The binder, an antibody Fv, covers a mostly helical surface of heme-degrading monooxygenase 2 from Pseudomonadota, where aromatic and aliphatic side chains lie among charged and polar ones. All structures here are computer models, and the effects on binding are predicted from them rather than measured.

Target sequence: MSYIAMNRFKVVLGKEEEFEEVWRQREGRLNEMKGYQEFRMLKGPATDDYRLYSSHTTWASEEDFIAWTKSQQFRDAHKNAGNSGTKGLMAGPPQFEGFQTVLHESV

Starting Fv: VH: QVQLVQSGAEVKKPGASVKVSCKASGYTFSIGHTHWVRQAPGQGLEWMGWILPPFNIKNYAQKVQGRVTMTADTSTSTAYMDLRSLRSDDTAVYYCARLEFLDNVYVWGQGTTVTVSS VL: DIVMTQTPLSLSVTPGQPASISCKSSQSLLSKGGKQMLYWYLQKPGQPPQLLIYEASNRFSGVPDRFSGSGSGTDFTLKISRVEAEDVGIYYCMQDLVITVTFGQGTKVEIK

The two are predicted to dock like this:
């Protein structure tokens, strides 16, 4: 059953369009990886302090996700993360959450 | 040029905690897994876990699950391993390491001796 | 966890003679990308481990060509064609296929 990797981003209120544009322009390397199935950037609710976003990446297995994190493609996609365009757009560091699918229903 | 420098030796009593630091230099710290590996006197290597900063993704060996916390500070290029509820069989040399050969970064720290005795 | 079993656990070799170390894993180390996720390390006395062989058969930079790795699936071998005094230490195989990392028990190599 699939593994879903999520990163939660607390985006500074008023910076939503800028954050989304950084993600639209990013170099995507996920499609080169075995076991990669789907990516979504999700816009969530706002609080008084920030707007929640979540990346949602579906993998055939957790092992496939971990192999991605060990790959050159992952390194290349994240090489400039410390100097990249999302600095100043977020109210704190992203938080990772990983989930094993235990029930899947679809149309 | 590429180095991992660890904090100094520690002597602890059973039940205490120890926090070992591992400072990286000569490469981009936030790209790659930092592993922790320990070696008890006269024994083999035992993997304890890894952390992937800046994403704060972690995985721990089953033997130490619940007693270990691995953290990282990307601003100082430093990884930390905190081991709690120490027992005498936690006496070991603790290494931090980059175990993958990727982007020409492969390195072990010099080791930190932790002695747990009454 | 994948269990890694090394044989022999101790080896005494006449200088200039070959040595061979076996590593057997409890399951295949072949990744979906077609790589054997098996690594060989040498720990010399008083030093941290150092990488010799990555992905079963690739010699790490600066490692003498007398070291070679082979094998696939569950059975792997490290060979030293001519053992030298500087080769003394403990040799470990390691797997990095799954989320957890495991080492073999180690093989101590000594000079007769």
């Amino acid at each position: 059953m699939s593994y879903i990797a999520m990163n939660r981003f607390k985006v500074v209120l008023g910076k939503e369009e800028e954050f989304e544009e950084v993600w639209r322009q990013r170099e995507g390397r996920l499609n080169e990886m075995k076991g990669y199935q789907e990516f979504r950037m999700l816009k969530g609710p706002a609080t008084d302090d920030y707007r929640l976003y979540s990346s949602h990446t579906t993998w055939a297995s957790e092992e496939d996700f971990i192999a991605w994190t060990k790959s050159q493609q992952f390194r290349d996609a994240h090489k400039n993360a410390g100097n990249s365009g999302t600095k100043g757009l977020m109210a704190g560091p992203p938080q990772f959450e990983g989930f094993q699918t235990v029930l899947h229903e679809s149309v | 040029q590429v180095q991992l420098v660890q904090s100094g030796a520690e002597v602890k009593k059973p039940g205490a905690s120890v926090k070992v630091s591992c400072k990286a230099s000569g490469y981009t710290f936030s790209i790659g897994h930092t592993h922790w590996v320990r070696q008890a006197p006269g024994q083999g290597l035992e993997w304890m876990g890894w952390i992937l900063p800046p994403f704060n993704i972690k995985n721990y060996a089953q033997k130490v699950q619940g007693r270990v916390t691995m953290t990282a500070d990307t601003s100082t290029s430093t990884a930390y391993m905190d081991l709690r509820s120490l027992r005498s069989d936690d006496t070991a040399v603790y290494y931090c390491a980059r175990l993958e050969f990727l982007d020409n970064v492969y390195v072990w720290g010099q080791g930190t001796t932790v002695t747990v005795s009454s | 966890d994948i269990v890694m079993t090394q044989t022999p656990l101790s080896l005494s070799v006449t200088p200039g003679q070959p040595a061979s170390i076996s590593c057997k894993s409890s399951q295949s180390l072949l990744s979906k990308g077609g790589k054997q996720m098996l690594y060989w390390y040498l720990q010399k006395p008083g030093q941290p481990p150092q990488l010799l062989i990555y992905e079963a058969s690739n010699r790490f930079s600066g490692v003498p060509d007398r070291f070679s790795g082979s094998g696939s699936g569950t059975d792997f071998t490290l060979k030293i064609s001519r053992v030298e005094a500087e080769d003394v230490g403990i040799y470990y195989c390691m797997q990095d296929l799954v989320i957890t990392v495991t080492f073999g028990q180690g093989t101590k190599v000594e000079i007769k």

Binder residues carry the prefix H: or L: for the heavy or light chain, and target residues have none. Numbering is sequential along each chain and follows no antibody scheme.

In the starting design, CDR-H2 lies against F65, I66, T69, F74, H78 and F96. CDR-H1 meets T69, K70, R75 and K79, CDR-H3 reaches Q72 and R75, and the light chain forms salt bridges with D64 and K70. Each mutant is compared with its parent, the best design up to that point.

H:I31Q, in CDR-H1, is a poorer predicted binder than the starting design. The isoleucine rests against R75 and K79, whereas the mutant cannot be placed with confidence. The hydrocarbon stems of these basic residues may suit a nonpolar neighbor better than an amide.

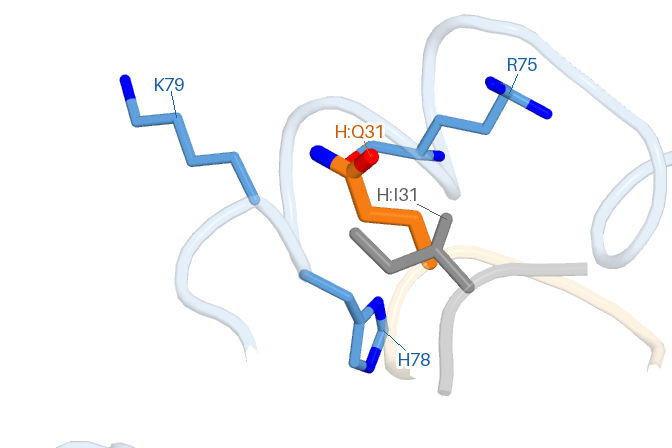
H:I31Q beside R75, H78 and K79, with the old side chain in gray, the new one in orange and target residues in blue. Throughout, dashed lines are the polar contacts of just the one model drawn; the text follows the consensus of the predictions, so the two can differ.

In CDR-H3, H:D103N also gives a poorer predicted binder. The aspartate hydrogen-bonds to Q72, and no reliable arrangement emerges with asparagine. Since the two are nearly the same size, the negative charge may matter on this basic stretch of the target.

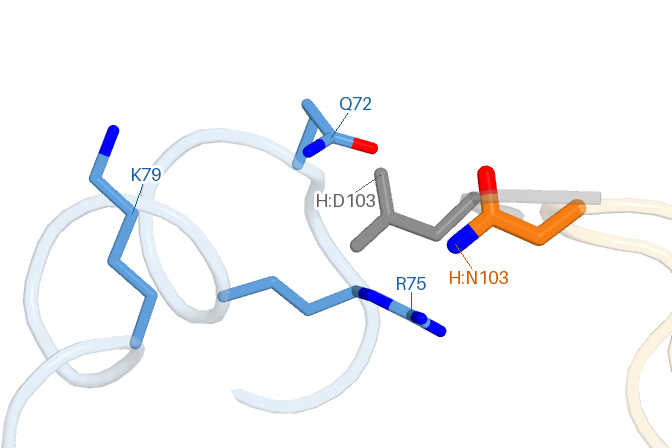
H:D103N with target residues Q72, R75 and K79.

The double mutant H:G32A + H:D103E is predicted to bind about as well as the parent and is not carried forward. In CDR-H1, the glycine's faint contact with R75 disappears, while the glutamate only grazes Q72 and R75 in place of the hydrogen bond. CDR-H2 shifts too: H:P54 gains F74 and H78, H:F55 trades F74 for F9, and H:I57 leaves F65. Keeping the charge may suffice at H:103, although gains and losses could simply cancel.

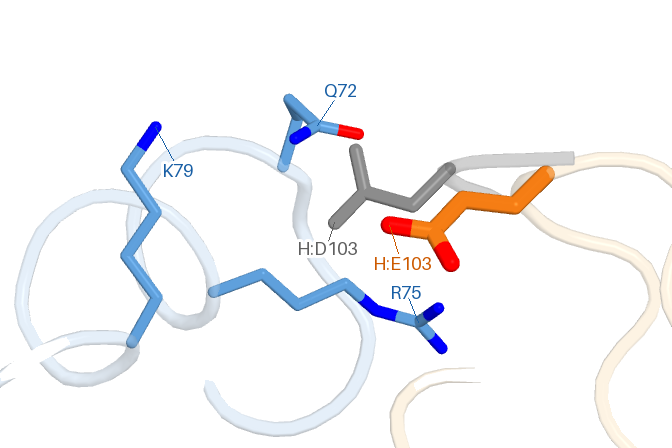
H:D103E with target residues Q72, R75 and K79.

H:H33F, in CDR-H1, makes a much poorer predicted binder. The histidine lies against T69 and K70 and hydrogen-bonds to T69, but the mutant's position on the target is uncertain. A phenyl ring cannot supply that bond, which probably contributes to the loss.

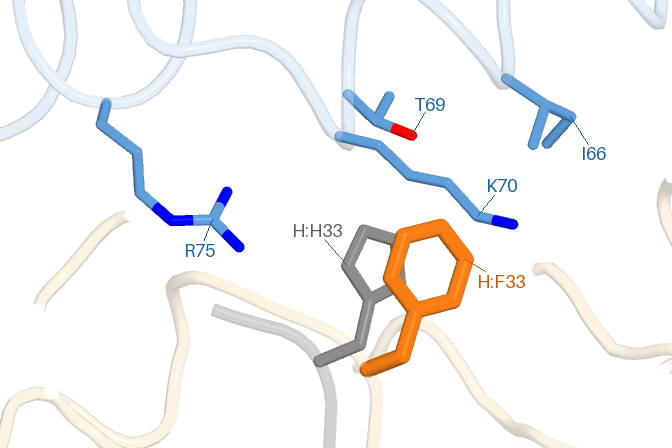
H:H33F among I66, T69, K70 and R75.

Shortening a CDR-H2 side chain with H:L52V yields a poorer predicted binder. Leucine contacts T69 and F74, while valine gives no dependable model of the interface. It is still hydrophobic but may be too short to fill the space.

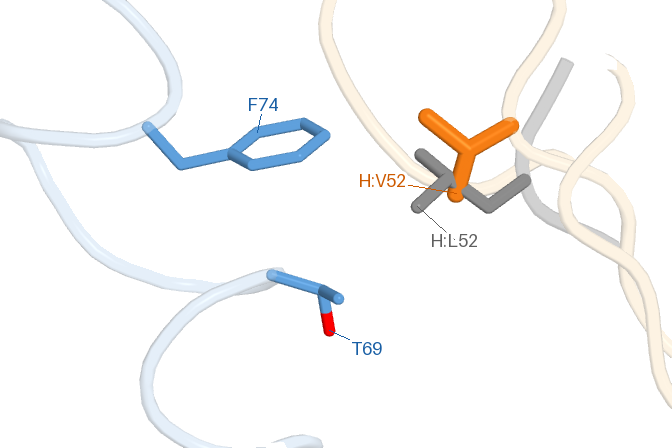
H:L52V next to T69 and F74.

H:G32F + L:L30T is a better predicted binder and becomes the parent. Where glycine only brushed R75, phenylalanine now packs against it, a pairing that commonly suits aromatic rings and arginine. Elsewhere, H:E100 gains contact with K70 and H:R98 no longer sits near the like charge of R75, though H:D103 loses its hydrogen bond to Q72. Neither residue at L:30, in CDR-L1, makes lasting contact with the target, so the phenylalanine is the likelier cause, but the substitutions are not tested separately.

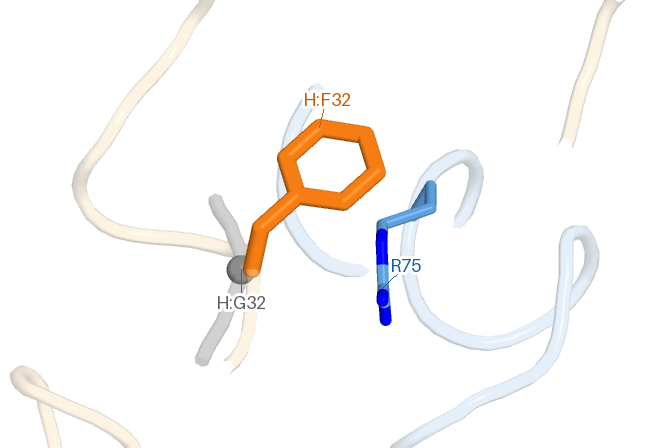
H:G32F beside R75.

Against this parent, H:H33W + L:V98H is a poorer predicted binder. Tryptophan keeps the contacts of H:H33, including the hydrogen bond to T69, and adds I66. In CDR-L3, the new histidine preserves the valine's contact with E63 and its backbone hydrogen bond to K70. However, K70 loses both its contact with H:E100 and its salt bridge with L:D96, and L:K32 no longer packs against D64. Added bulk may disturb these neighbors, though neither substitution can be blamed alone.

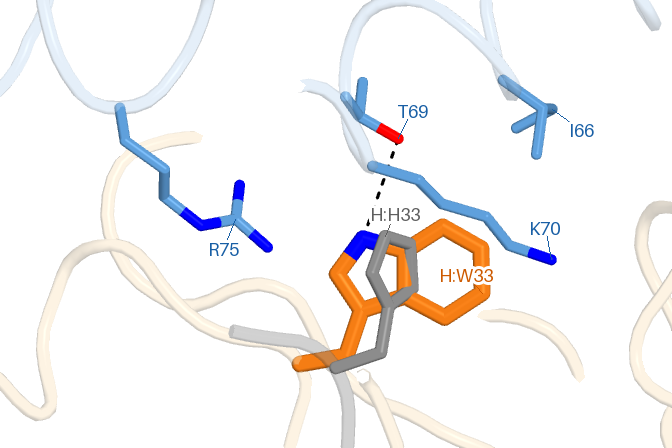
H:H33W among I66, T69, K70 and R75.

H:L102D + L:V98Y leaves predicted binding essentially unchanged, and the parent stays. In CDR-H3, aspartate keeps the leucine's contact with R75 and adds a salt bridge, while tyrosine repeats the valine's interactions with E63 and K70. The new bridge may be offset by the cost of removing water from the charges, or by the accompanying loss of packing between H:E100 and K70.

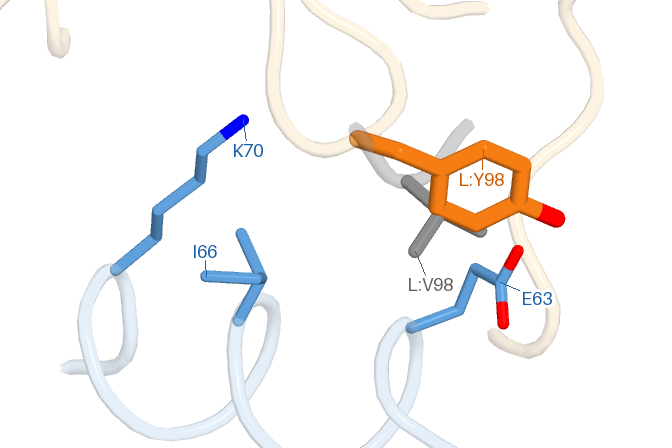
L:V98Y with E63, I66 and K70.

With H:L52N, the Fv is a poorer predicted binder. The parent's leucine sits against T69, which asparagine scarcely reaches. As with valine, a smaller nonpolar surface seems to fill the site less well.

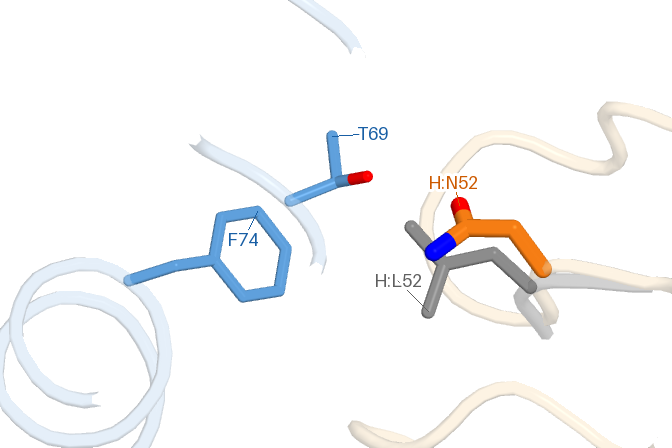
H:L52N next to T69 and F74.

H:L52E, at the same position, is a much poorer predicted binder. The leucine's contact with T69 gives way to an interface that cannot be modelled confidently. A carboxylate is probably costly to bury between T69 and F74.

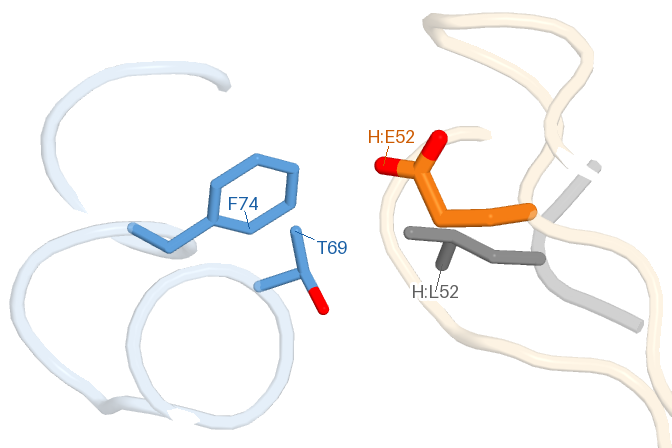
H:L52E next to T69 and F74.

The substitution H:D103L produces a poorer predicted binder. Aspartate only skims Q72 in this parent, and leucine has no persistent contact, so the contacts explain little. Together with the asparagine and glutamate mutants, the result suggests a longer-range benefit from negative charge.

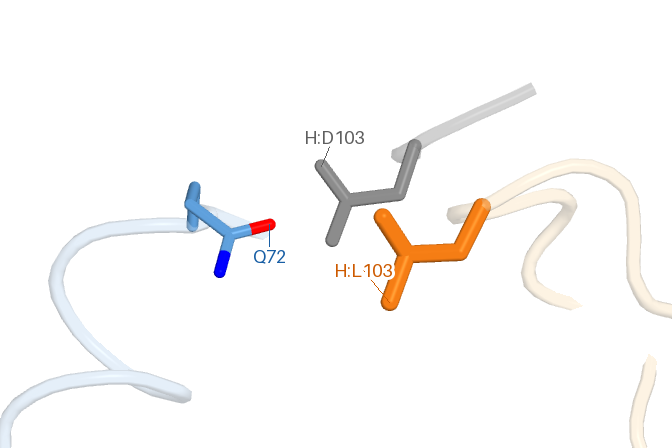
H:D103L near Q72.

L:V98I is on a par with the parent as a predicted binder and is not retained. Isoleucine, like valine, touches E63 and hydrogen-bonds to K70 through its backbone. That bond needs no particular side chain, which may explain the tolerance.

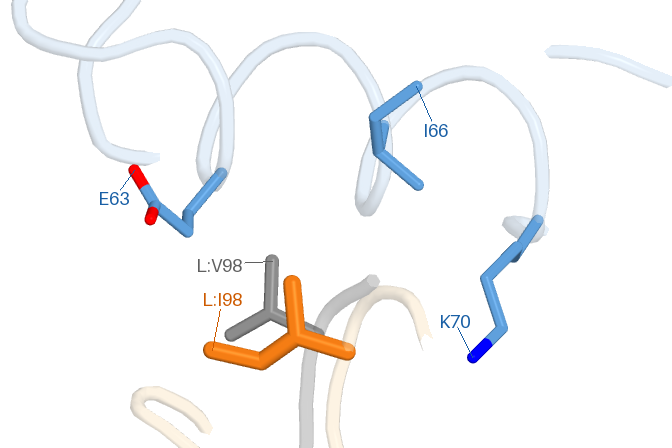
L:V98I with E63, I66 and K70.

In CDR-H2, H:P54I gives a much better predicted binder and is carried forward. Proline has no stable contact in the parent, whereas isoleucine lies against H78, and the adjacent H:F55 now reaches W68. The gain plausibly combines new nonpolar contact with a better-seated loop once proline's backbone constraint is lifted.

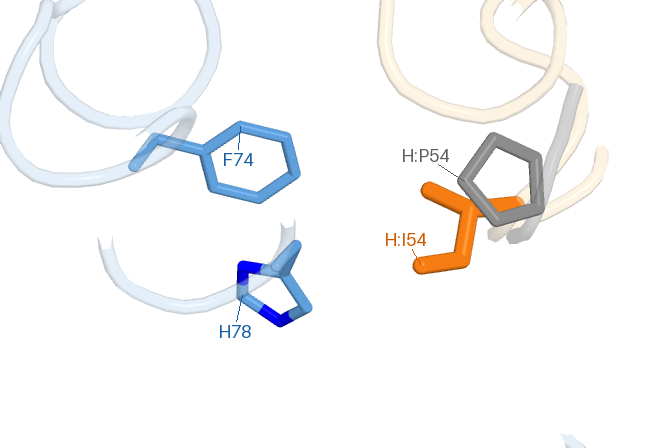
H:P54I beside F74 and H78.

Adding L:G33Y in CDR-L1 makes a better predicted binder, which becomes the parent. Glycine does not engage the target consistently, but tyrosine lies along the loop residues M33 and K34 and hydrogen-bonds to the K34 backbone. This wider footprint appears to outweigh the loss of packing between L:K32 and D64.

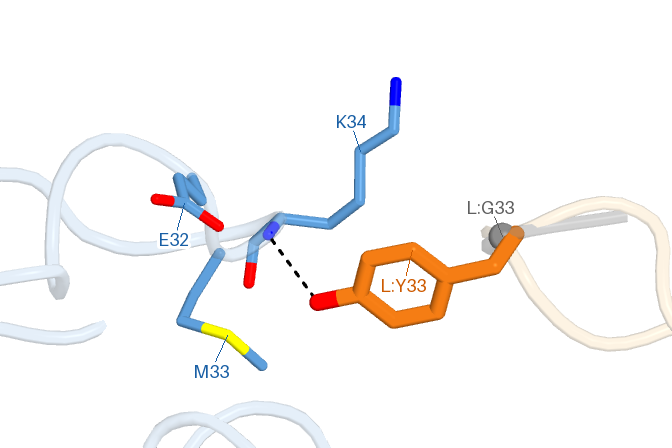
L:G33Y with target residues E32, M33 and K34.

H:I54V + L:Y33V is a poorer predicted binder than that parent. H:V54 loses H78 and only grazes F74, L:V33 gives up the tyrosine's hold on M33 and K34, and a salt bridge between H:E100 and K70 disappears. Both valines seem too short, although their separate costs are unknown.

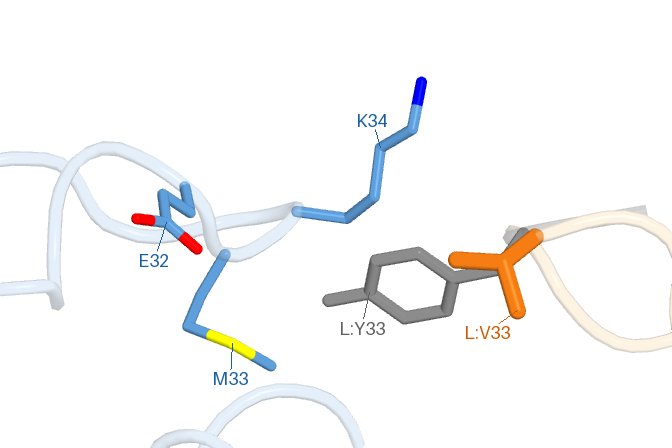
L:Y33V with target residues E32, M33 and K34.

The best design of the series carries H:G32F + H:P54I + L:L30T + L:G33Y. It is a much better predicted binder than the starting Fv, and its interface is modelled with confidence.

Final Fv: VH: QVQLVQSGAEVKKPGASVKVSCKASGYTFSIFHTHWVRQAPGQGLEWMGWILPIFNIKNYAQKVQGRVTMTADTSTSTAYMDLRSLRSDDTAVYYCARLEFLDNVYVWGQGTTVTVSS VL: DIVMTQTPLSLSVTPGQPASISCKSSQSLTSKYGKQMLYWYLQKPGQPPQLLIYEASNRFSGVPDRFSGSGSGTDFTLKISRVEAEDVGIYYCMQDLVITVTFGQGTKVEIK

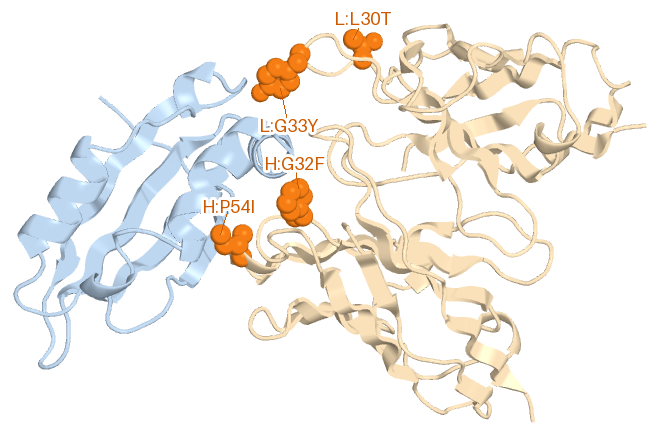
The whole final complex, with the target in pale blue, the binder in pale orange and side chains that differ from the start as orange spheres.

On this target, the predictions favor a hydrophobic CDR-H2, with leucine at H:52 against T69, isoleucine at H:54 against H78, and H:F55 and H:I57 over the aromatic patch around F65 and F96. In CDR-H1 they favor nonpolar H:I31 and probably an aromatic residue at H:32 against R75, with a compact, hydrogen-bonding histidine at H:33 for T69. An acidic residue is preferred at H:103, as is a tyrosine at L:33 that reaches the M33–K34 loop. K70 is held by H:E100 and the backbone of L:98, whose side chain appears to allow some variation. The predictions argue against shorter or polar residues at H:52, glutamine at H:31, phenylalanine at H:33, loss of the charge at H:103, and trimming H:54 and L:33 together to valine.